A binder to this site on ACP S-malonyltransferase from Planctomycetota has to cover a chemically mixed surface, where aliphatic and aromatic side chains lie among charged groups and the backbone of several loops. Every structure and binding outcome here comes from computation, with no experimental measurement behind it.

The target sequence is: MRAIMADNDVHGQMNVMVSLLDSEAWREIWLGLNLSVRTFADLCLSHDVSDAVLWQACQKEQIVLITANRNKDGVDSLEATILACNTLTSLPVLTLADPNQISLSRPYANRVVESMLQYLLYIDNYRGVGRLWLP

The starting design, an 86-residue minibinder, is: MSLKKYKLSKDEKKYLRKFLRKQMSNGVIKKSDVKKLIKKIKDESLKKSLKKILEDDDSDDDEYLSPRNANEVMATVNRYLRYAKQ

In silico complex, binder last:
Amino acid sequence: MRAIMADNDVHGQMNVMVSLLDSEAWREIWLGLNLSVRTFADLCLSHDVSDAVLWQACQKEQIVLITANRNKDGVDSLEATILACNTLTSLPVLTLADPNQISLSRPYANRVVESMLQYLLYIDNYRGVGRLWLP
Amino acid sequence: MSLKKYKLSKDEKKYLRKFLRKQMSNGVIKKSDVKKLIKKIKDESLKKSLKKILEDDDSDDDEYLSPRNANEVMATVNRYLRYAKQ
Repeated sequence: MRAIMADNDVHGQMNVMVSLLDSEAWREIWLGLNLSVRTFADLCLSHDVSDAVLWQACQKEQIVLITANRNKDGVDSLEATILACNTLTSLPVLTLADPNQISLSRPYANRVVESMLQYLLYIDNYRGVGRLWLP
Repeated sequence: MSLKKYKLSKDEKKYLRKFLRKQMSNGVIKKSDVKKLIKKIKDESLKKSLKKILEDDDSDDDEYLSPRNANEVMATVNRYLRYAKQ
């Protein structure tokens, strides 16, 4: 595991979460994980790539994808890709249960960051589950 | 931790894999589905772990696990499959 990355639908939420990762509450834990934050540009990906391409690229680069995408429609949807391609050692996708609350509630956003950090610290316990829900 | 290997039958492994695939997309897990899973499994360690998650769930919803405990059910089942004897 090398990084976390935001899907297109949670760019604003990632900015809030990164701001909190730099706070006194979480900075030491985040730095200790030795993880980077990656972007579509860092992976040389267009923002309009399919969910299948995005998921595969994240798995190849050992990146935990953060998203709110629950789309099940189509063979290249995120759900269909996980069902078809997920292995017992694959990194999970971290799904924001309520992305709007991250923007509206500082306590809620802190709970999301705390939960994310717990999953990242113990990531090997969660490999293969396909999807985890935040908080 | 230790690299513990679990003794799951071939039928138990198939049932657990079906459970993971069914529940992954929902974001929610019914408490009744976990109770059914517990009745299907013979492995006492897995049963005990799943029962503890149900007992510790303090959500206001009597029908569904909290999202956090749904994740723990998924992770527990996946761990037993990952470390099951081949």

The binder meets the target through helix 1 (R21, M24, S25) and helix 4 (R68, N71, E72, A75, N78, R82). All mutations are in the binder, and each trial is compared with the baseline, the best design so far.

Trial 1, M24W/G27Y, leaves the prediction essentially unchanged. In helix 1, M24 lies against the target's I82, L83 and G130, whereas tryptophan hydrogen-bonds to the backbone of target V129. The loop tyrosine reaches target R70, K72, R131 and W133, where glycine only grazed W133. The new contacts may simply offset the lost ones.

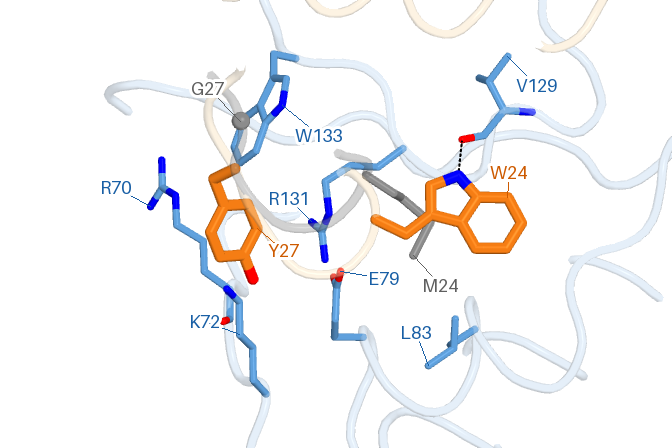
M24W/G27Y near target K72, V129 and W133, with old side chains gray, new ones orange and target residues blue. The close-ups each come from a single predicted structure, whose polar contacts are dashed; the description keeps to bonds found in a majority of the models.

Trial 2, M74F, underperforms in silico, and the model cannot place the binder reliably. M74, in helix 4, only brushes target V129, so there may be little room for a rigid ring.

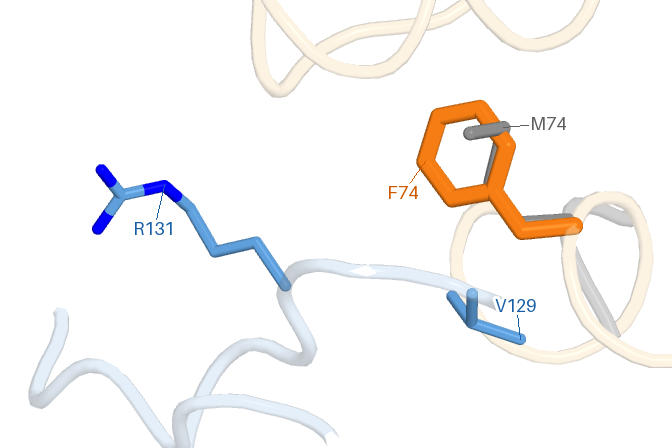
M74F beside target V129 and R131.

In trial 3, N78D comes out far behind in the prediction, with no dependable binding mode. N78 hydrogen-bonds to the backbone of target R127 and rests against G128 and V129. Aspartate is similar in size but lacks the amide donor, and a charge against this loop is probably costly.

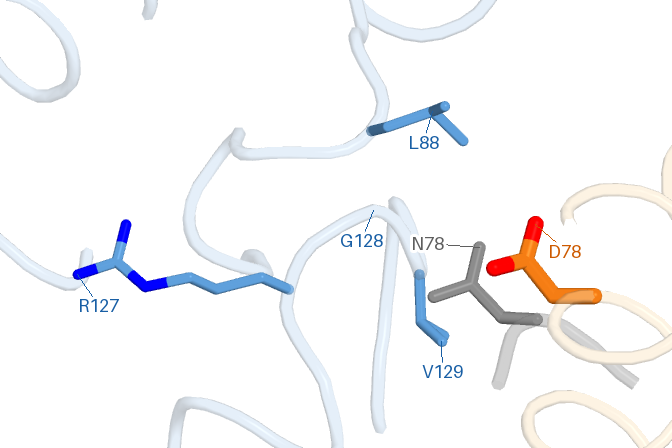
N78D at the target loop R127, G128 and V129.

With R68L, trial 4 is predicted to bind worse, and its placement is uncertain. Leucine cannot replace the arginine's hydrogen bond to target Q118, which may account for the loss.

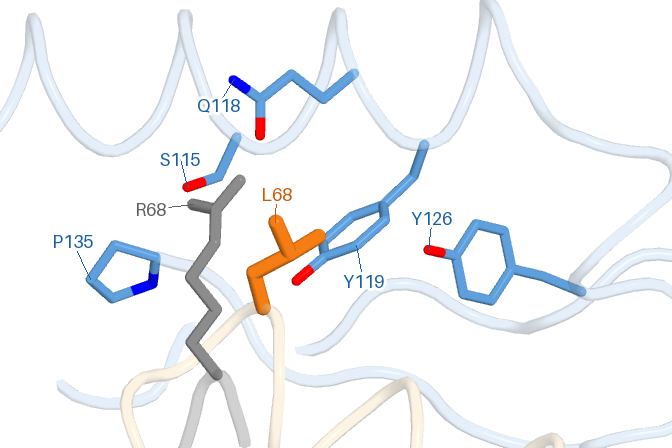
R68L near target Q118 and Y119.

Trial 5, A75L/L81V, comes out level in the prediction. Leucine keeps alanine's contact with target Y126 and adds L132, while valine gives up a faint contact with target L88. The binder moves, gaining hydrogen bonds to target R131 through helix 1 but losing those from its R68 and E72. It looks like an even trade, and the starting design remains the baseline.

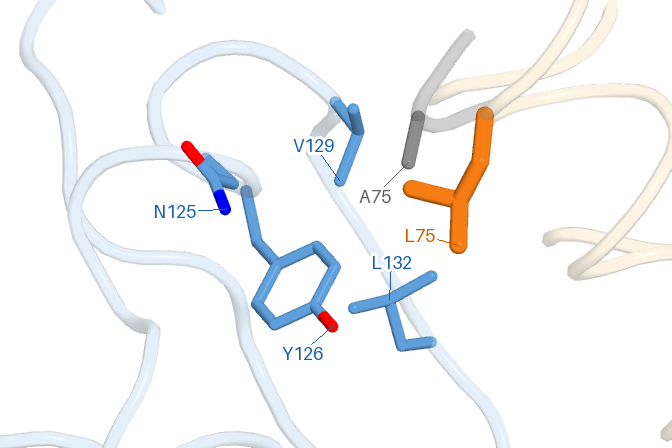
A75L beside target Y126 and L132.

Trial 6, N71R/A75S, underperforms badly in silico and finds no trustworthy placement. N71 hydrogen-bonds to target Y119 and the backbone of W133 while nestling against Y119 and L132, a fit that a long arginine is unlikely to reproduce. Serine also puts a hydroxyl beside target Y126, so either mutation could be responsible.

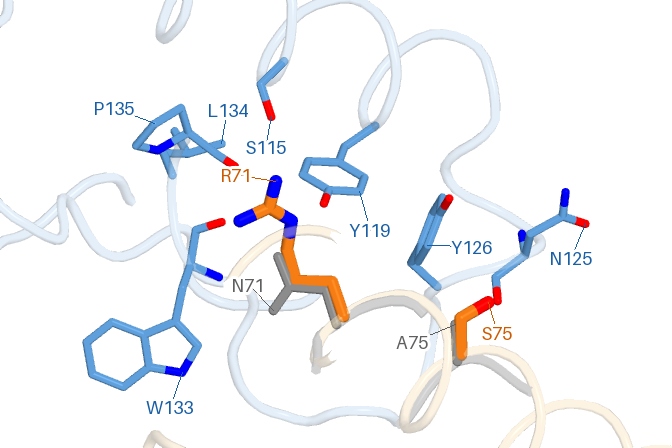
N71R/A75S laid onto the earlier design's pose, near target Y119, Y126 and W133.

Trial 7, P67Y/A75G, outperforms by a wide margin in silico. Proline had no consistent partner, but tyrosine lies against target A97 and W133. Glycine only skims target N125, Y126 and V129, and the binder's R79 and R82 gain hydrogen bonds to the backbones of target N125 and R127, respectively. Both the added aromatic surface and a closer approach of helix 4 could contribute. The pair is carried forward as the new baseline.

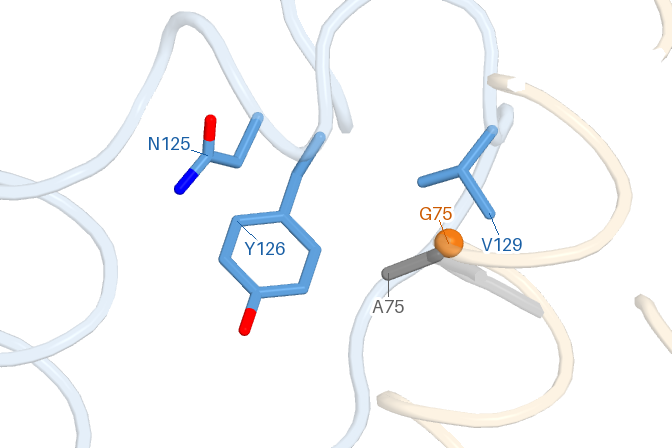
A75G facing target N125, Y126 and V129.

Trial 8, R68F/N78K, is predicted to bind far worse, with no reliable complex. By now R68 only grazes target Y119 and P135, while N78 still holds the backbone of target R127. A long, charged lysine may not fit against that loop, though the phenylalanine could share the blame.

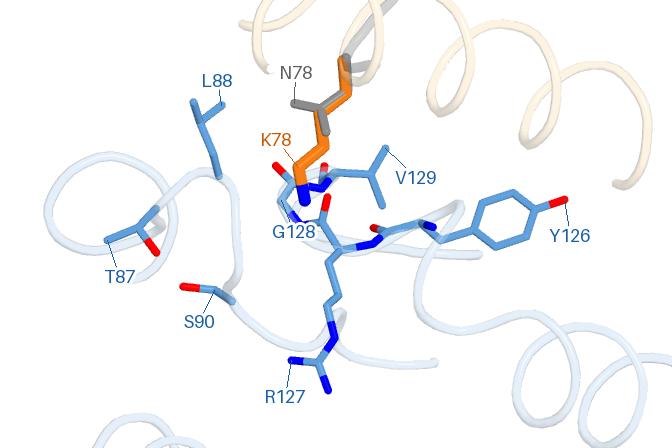
N78K laid onto the earlier design's pose, near target R127, G128 and V129.

In trial 9, N78A comes out far ahead in the prediction. Alanine surrenders the hydrogen bond to target R127 and sits lightly against the loop. The binder's R79 lets go of target N125, but its L81 now meets target L88, and its R82 and R21 bond to the backbones of target L88 and L83, respectively. A small, uncharged residue seems to let the neighbors settle, which also fits the results with aspartate and lysine. N78A joins the baseline.

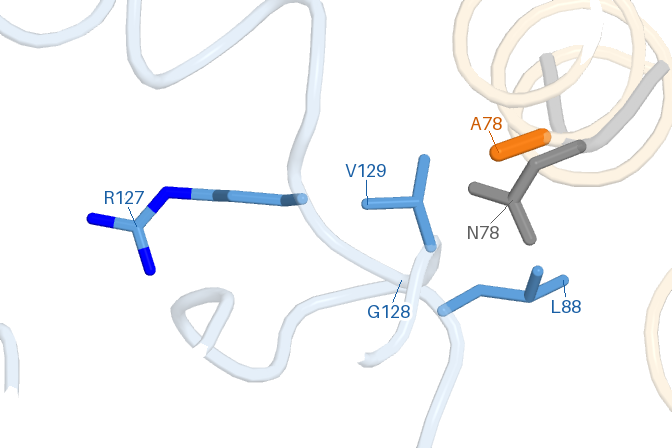
N78A beside target L88, R127, G128 and V129.

Trial 10, N26K, makes no appreciable difference in silico. This helix 1 asparagine has no lasting partner, and lysine merely brushes target W133. The binder's M24 loses touch with target L83 at no evident cost.

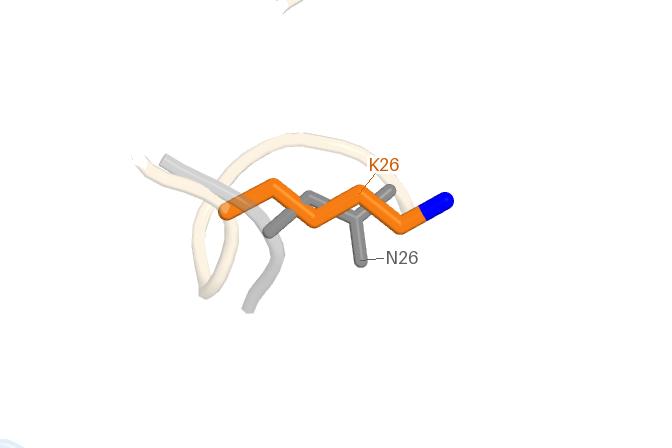
N26K, with no target residue close enough to be drawn.

Trial 11, M24Q/R79M, is predicted to bind about as well as the baseline. Glutamine keeps the contact with target I82 and exchanges L83 and V129 for a hydrogen bond to target E79, while the binder's R21 loses its backbone bond. Neither arginine nor methionine at binder position 79 engages the target consistently. The baseline stands.

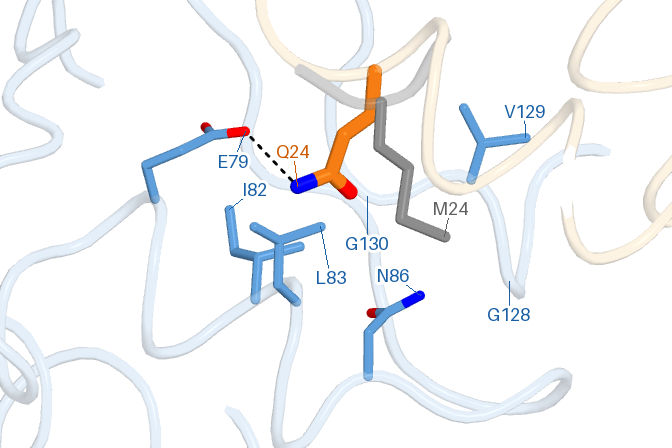
M24Q near target E79, I82 and L83.

For trial 12, M24Q/G75M, predicted binding is far worse. Glutamine again bonds to target E79, and methionine presses on target N125 and Y126, which glycine only skimmed. The binder's R82 no longer lies along target R127. Since the previous trial tolerated M24Q, suspicion falls on the methionine, which may prop helix 4 away.

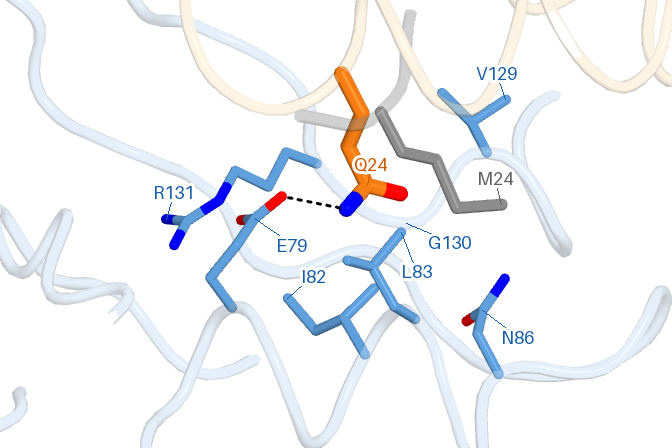
M24Q among target E79, I82 and R131.

Trial 13, Y67M/R82Y, falls far behind in the prediction, and the binder docks differently. Position 67 loses target A97 and W133. R82 had hydrogen-bonded to the backbones of target L88, D124 and R127, whereas tyrosine ends up around target E79, I82 and L83. Two apparent anchors go at once, so their costs cannot be separated.

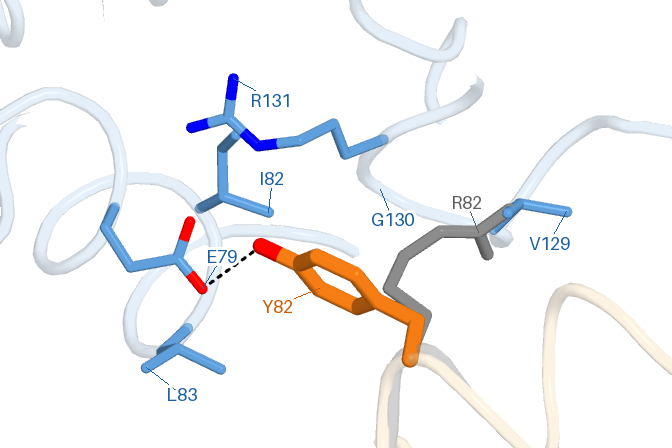
R82Y near target E79, I82 and L83, with the old binder laid onto the new pose.

Trial 14, G75Y/R82V, underperforms heavily in silico and yields no credible placement. Valine cannot make the arginine's hydrogen bonds, and tyrosine brings a large ring to the spot facing target Y126. Either might be enough.

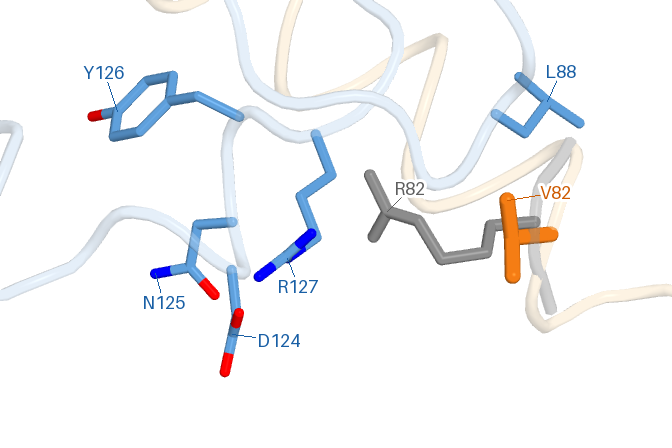
R82V laid onto the earlier design's pose, near target L88, D124 and R127.

With S25D/N71S, trial 15 is predicted to bind much worse. S25 hydrogen-bonds to target E79, and aspartate puts a like charge there instead. Serine at 71 keeps target Y119 but loses L132 and the backbone bond to W133. Repulsion and shorter reach may both matter.

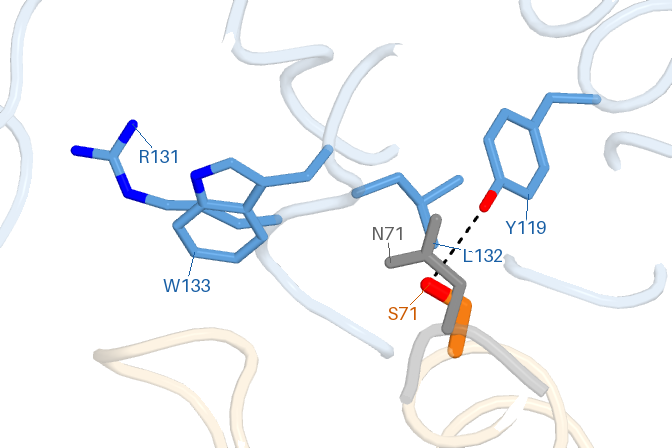
N71S near target Y119, L132 and W133.

Trial 16, M24Q alone, ties with the baseline in the prediction. Glutamine again trades target L83 and V129 for a hydrogen bond to E79, suggesting that polar and nonpolar contacts are worth about the same here. Methionine stays.

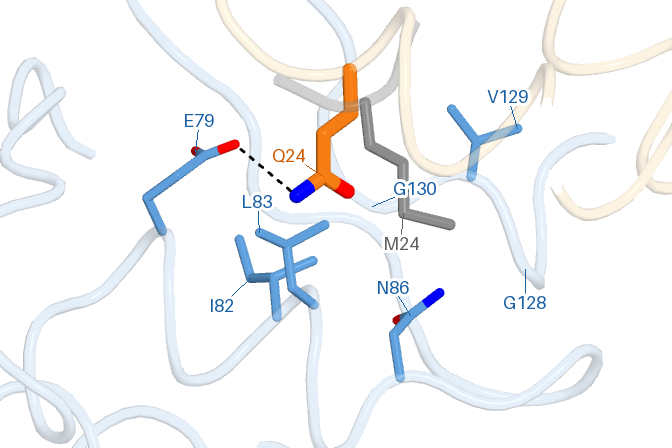
M24Q beside target E79, I82 and L83.

Trial 17, G75M alone, comes out far behind in the prediction. The binder adopts another orientation, with methionine against target W26, E114, L117 and L121, away from glycine's old neighbors. This mutation is therefore sufficient to explain the loss in trial 12. Leucine was tolerated here in an earlier background, with a shifted binder, so the intolerance of bulk may be particular to the present arrangement.

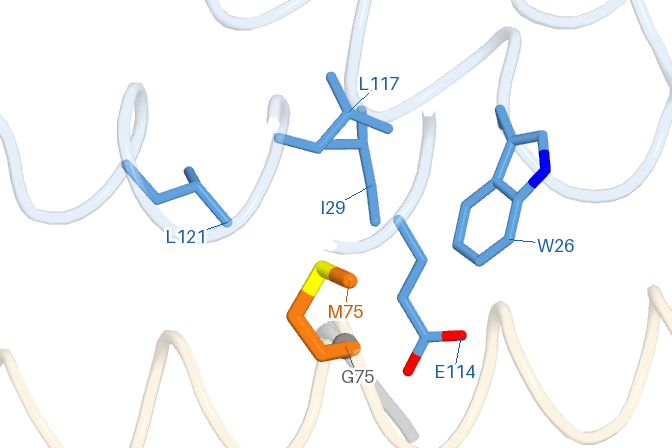
G75M near target W26, E114, L117 and L121, with the old binder laid onto the new pose.

The best design overall comes from trial 9 and carries P67Y/A75G/N78A. It is predicted to bind far better than the start, with a confidently modelled interface.

Its sequence is: MSLKKYKLSKDEKKYLRKFLRKQMSNGVIKKSDVKKLIKKIKDESLKKSLKKILEDDDSDDDEYLSYRNANEVMGTVARYLRYAKQ

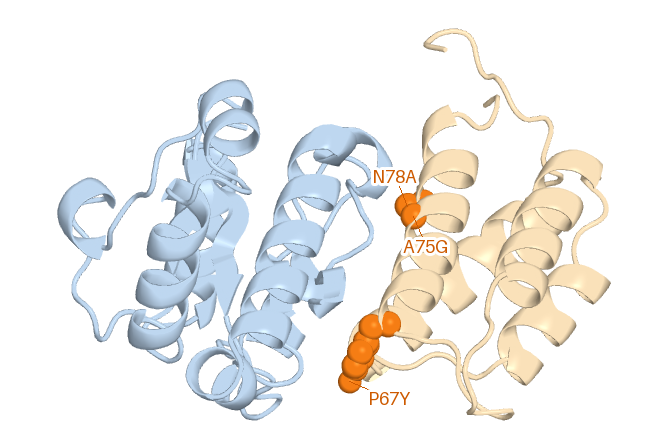
The whole final complex, with the target pale blue, the binder pale orange and side chains that differ from the start as orange spheres.

For this target, the predictions favor a helix 4 with small residues facing the stretch from target N125 to V129: alanine at binder position 78, and glycine at 75, which arrived together with a tyrosine at 67 that covers target A97 and W133. The binder's polar anchors are N71 for target Y119 and W133, E72 for target Y126, and R82 for the backbones of target L88, D124 and R127. Its M74 and L81 add nonpolar contacts with target V129 and L88.

In helix 1, the modelled interface uses R21 to hold the backbone of target L83 and S25 to bond with target E79, while positions 24 and 26 tolerate change. The predictions argue against charge at 78, bulk at 75 in this arrangement and phenylalanine at 74, and leucine at 68 was unfavorable in the starting design. More tentatively, since these changes came in pairs, they discourage replacing Y67, N71 or R82, or putting an acid at 25.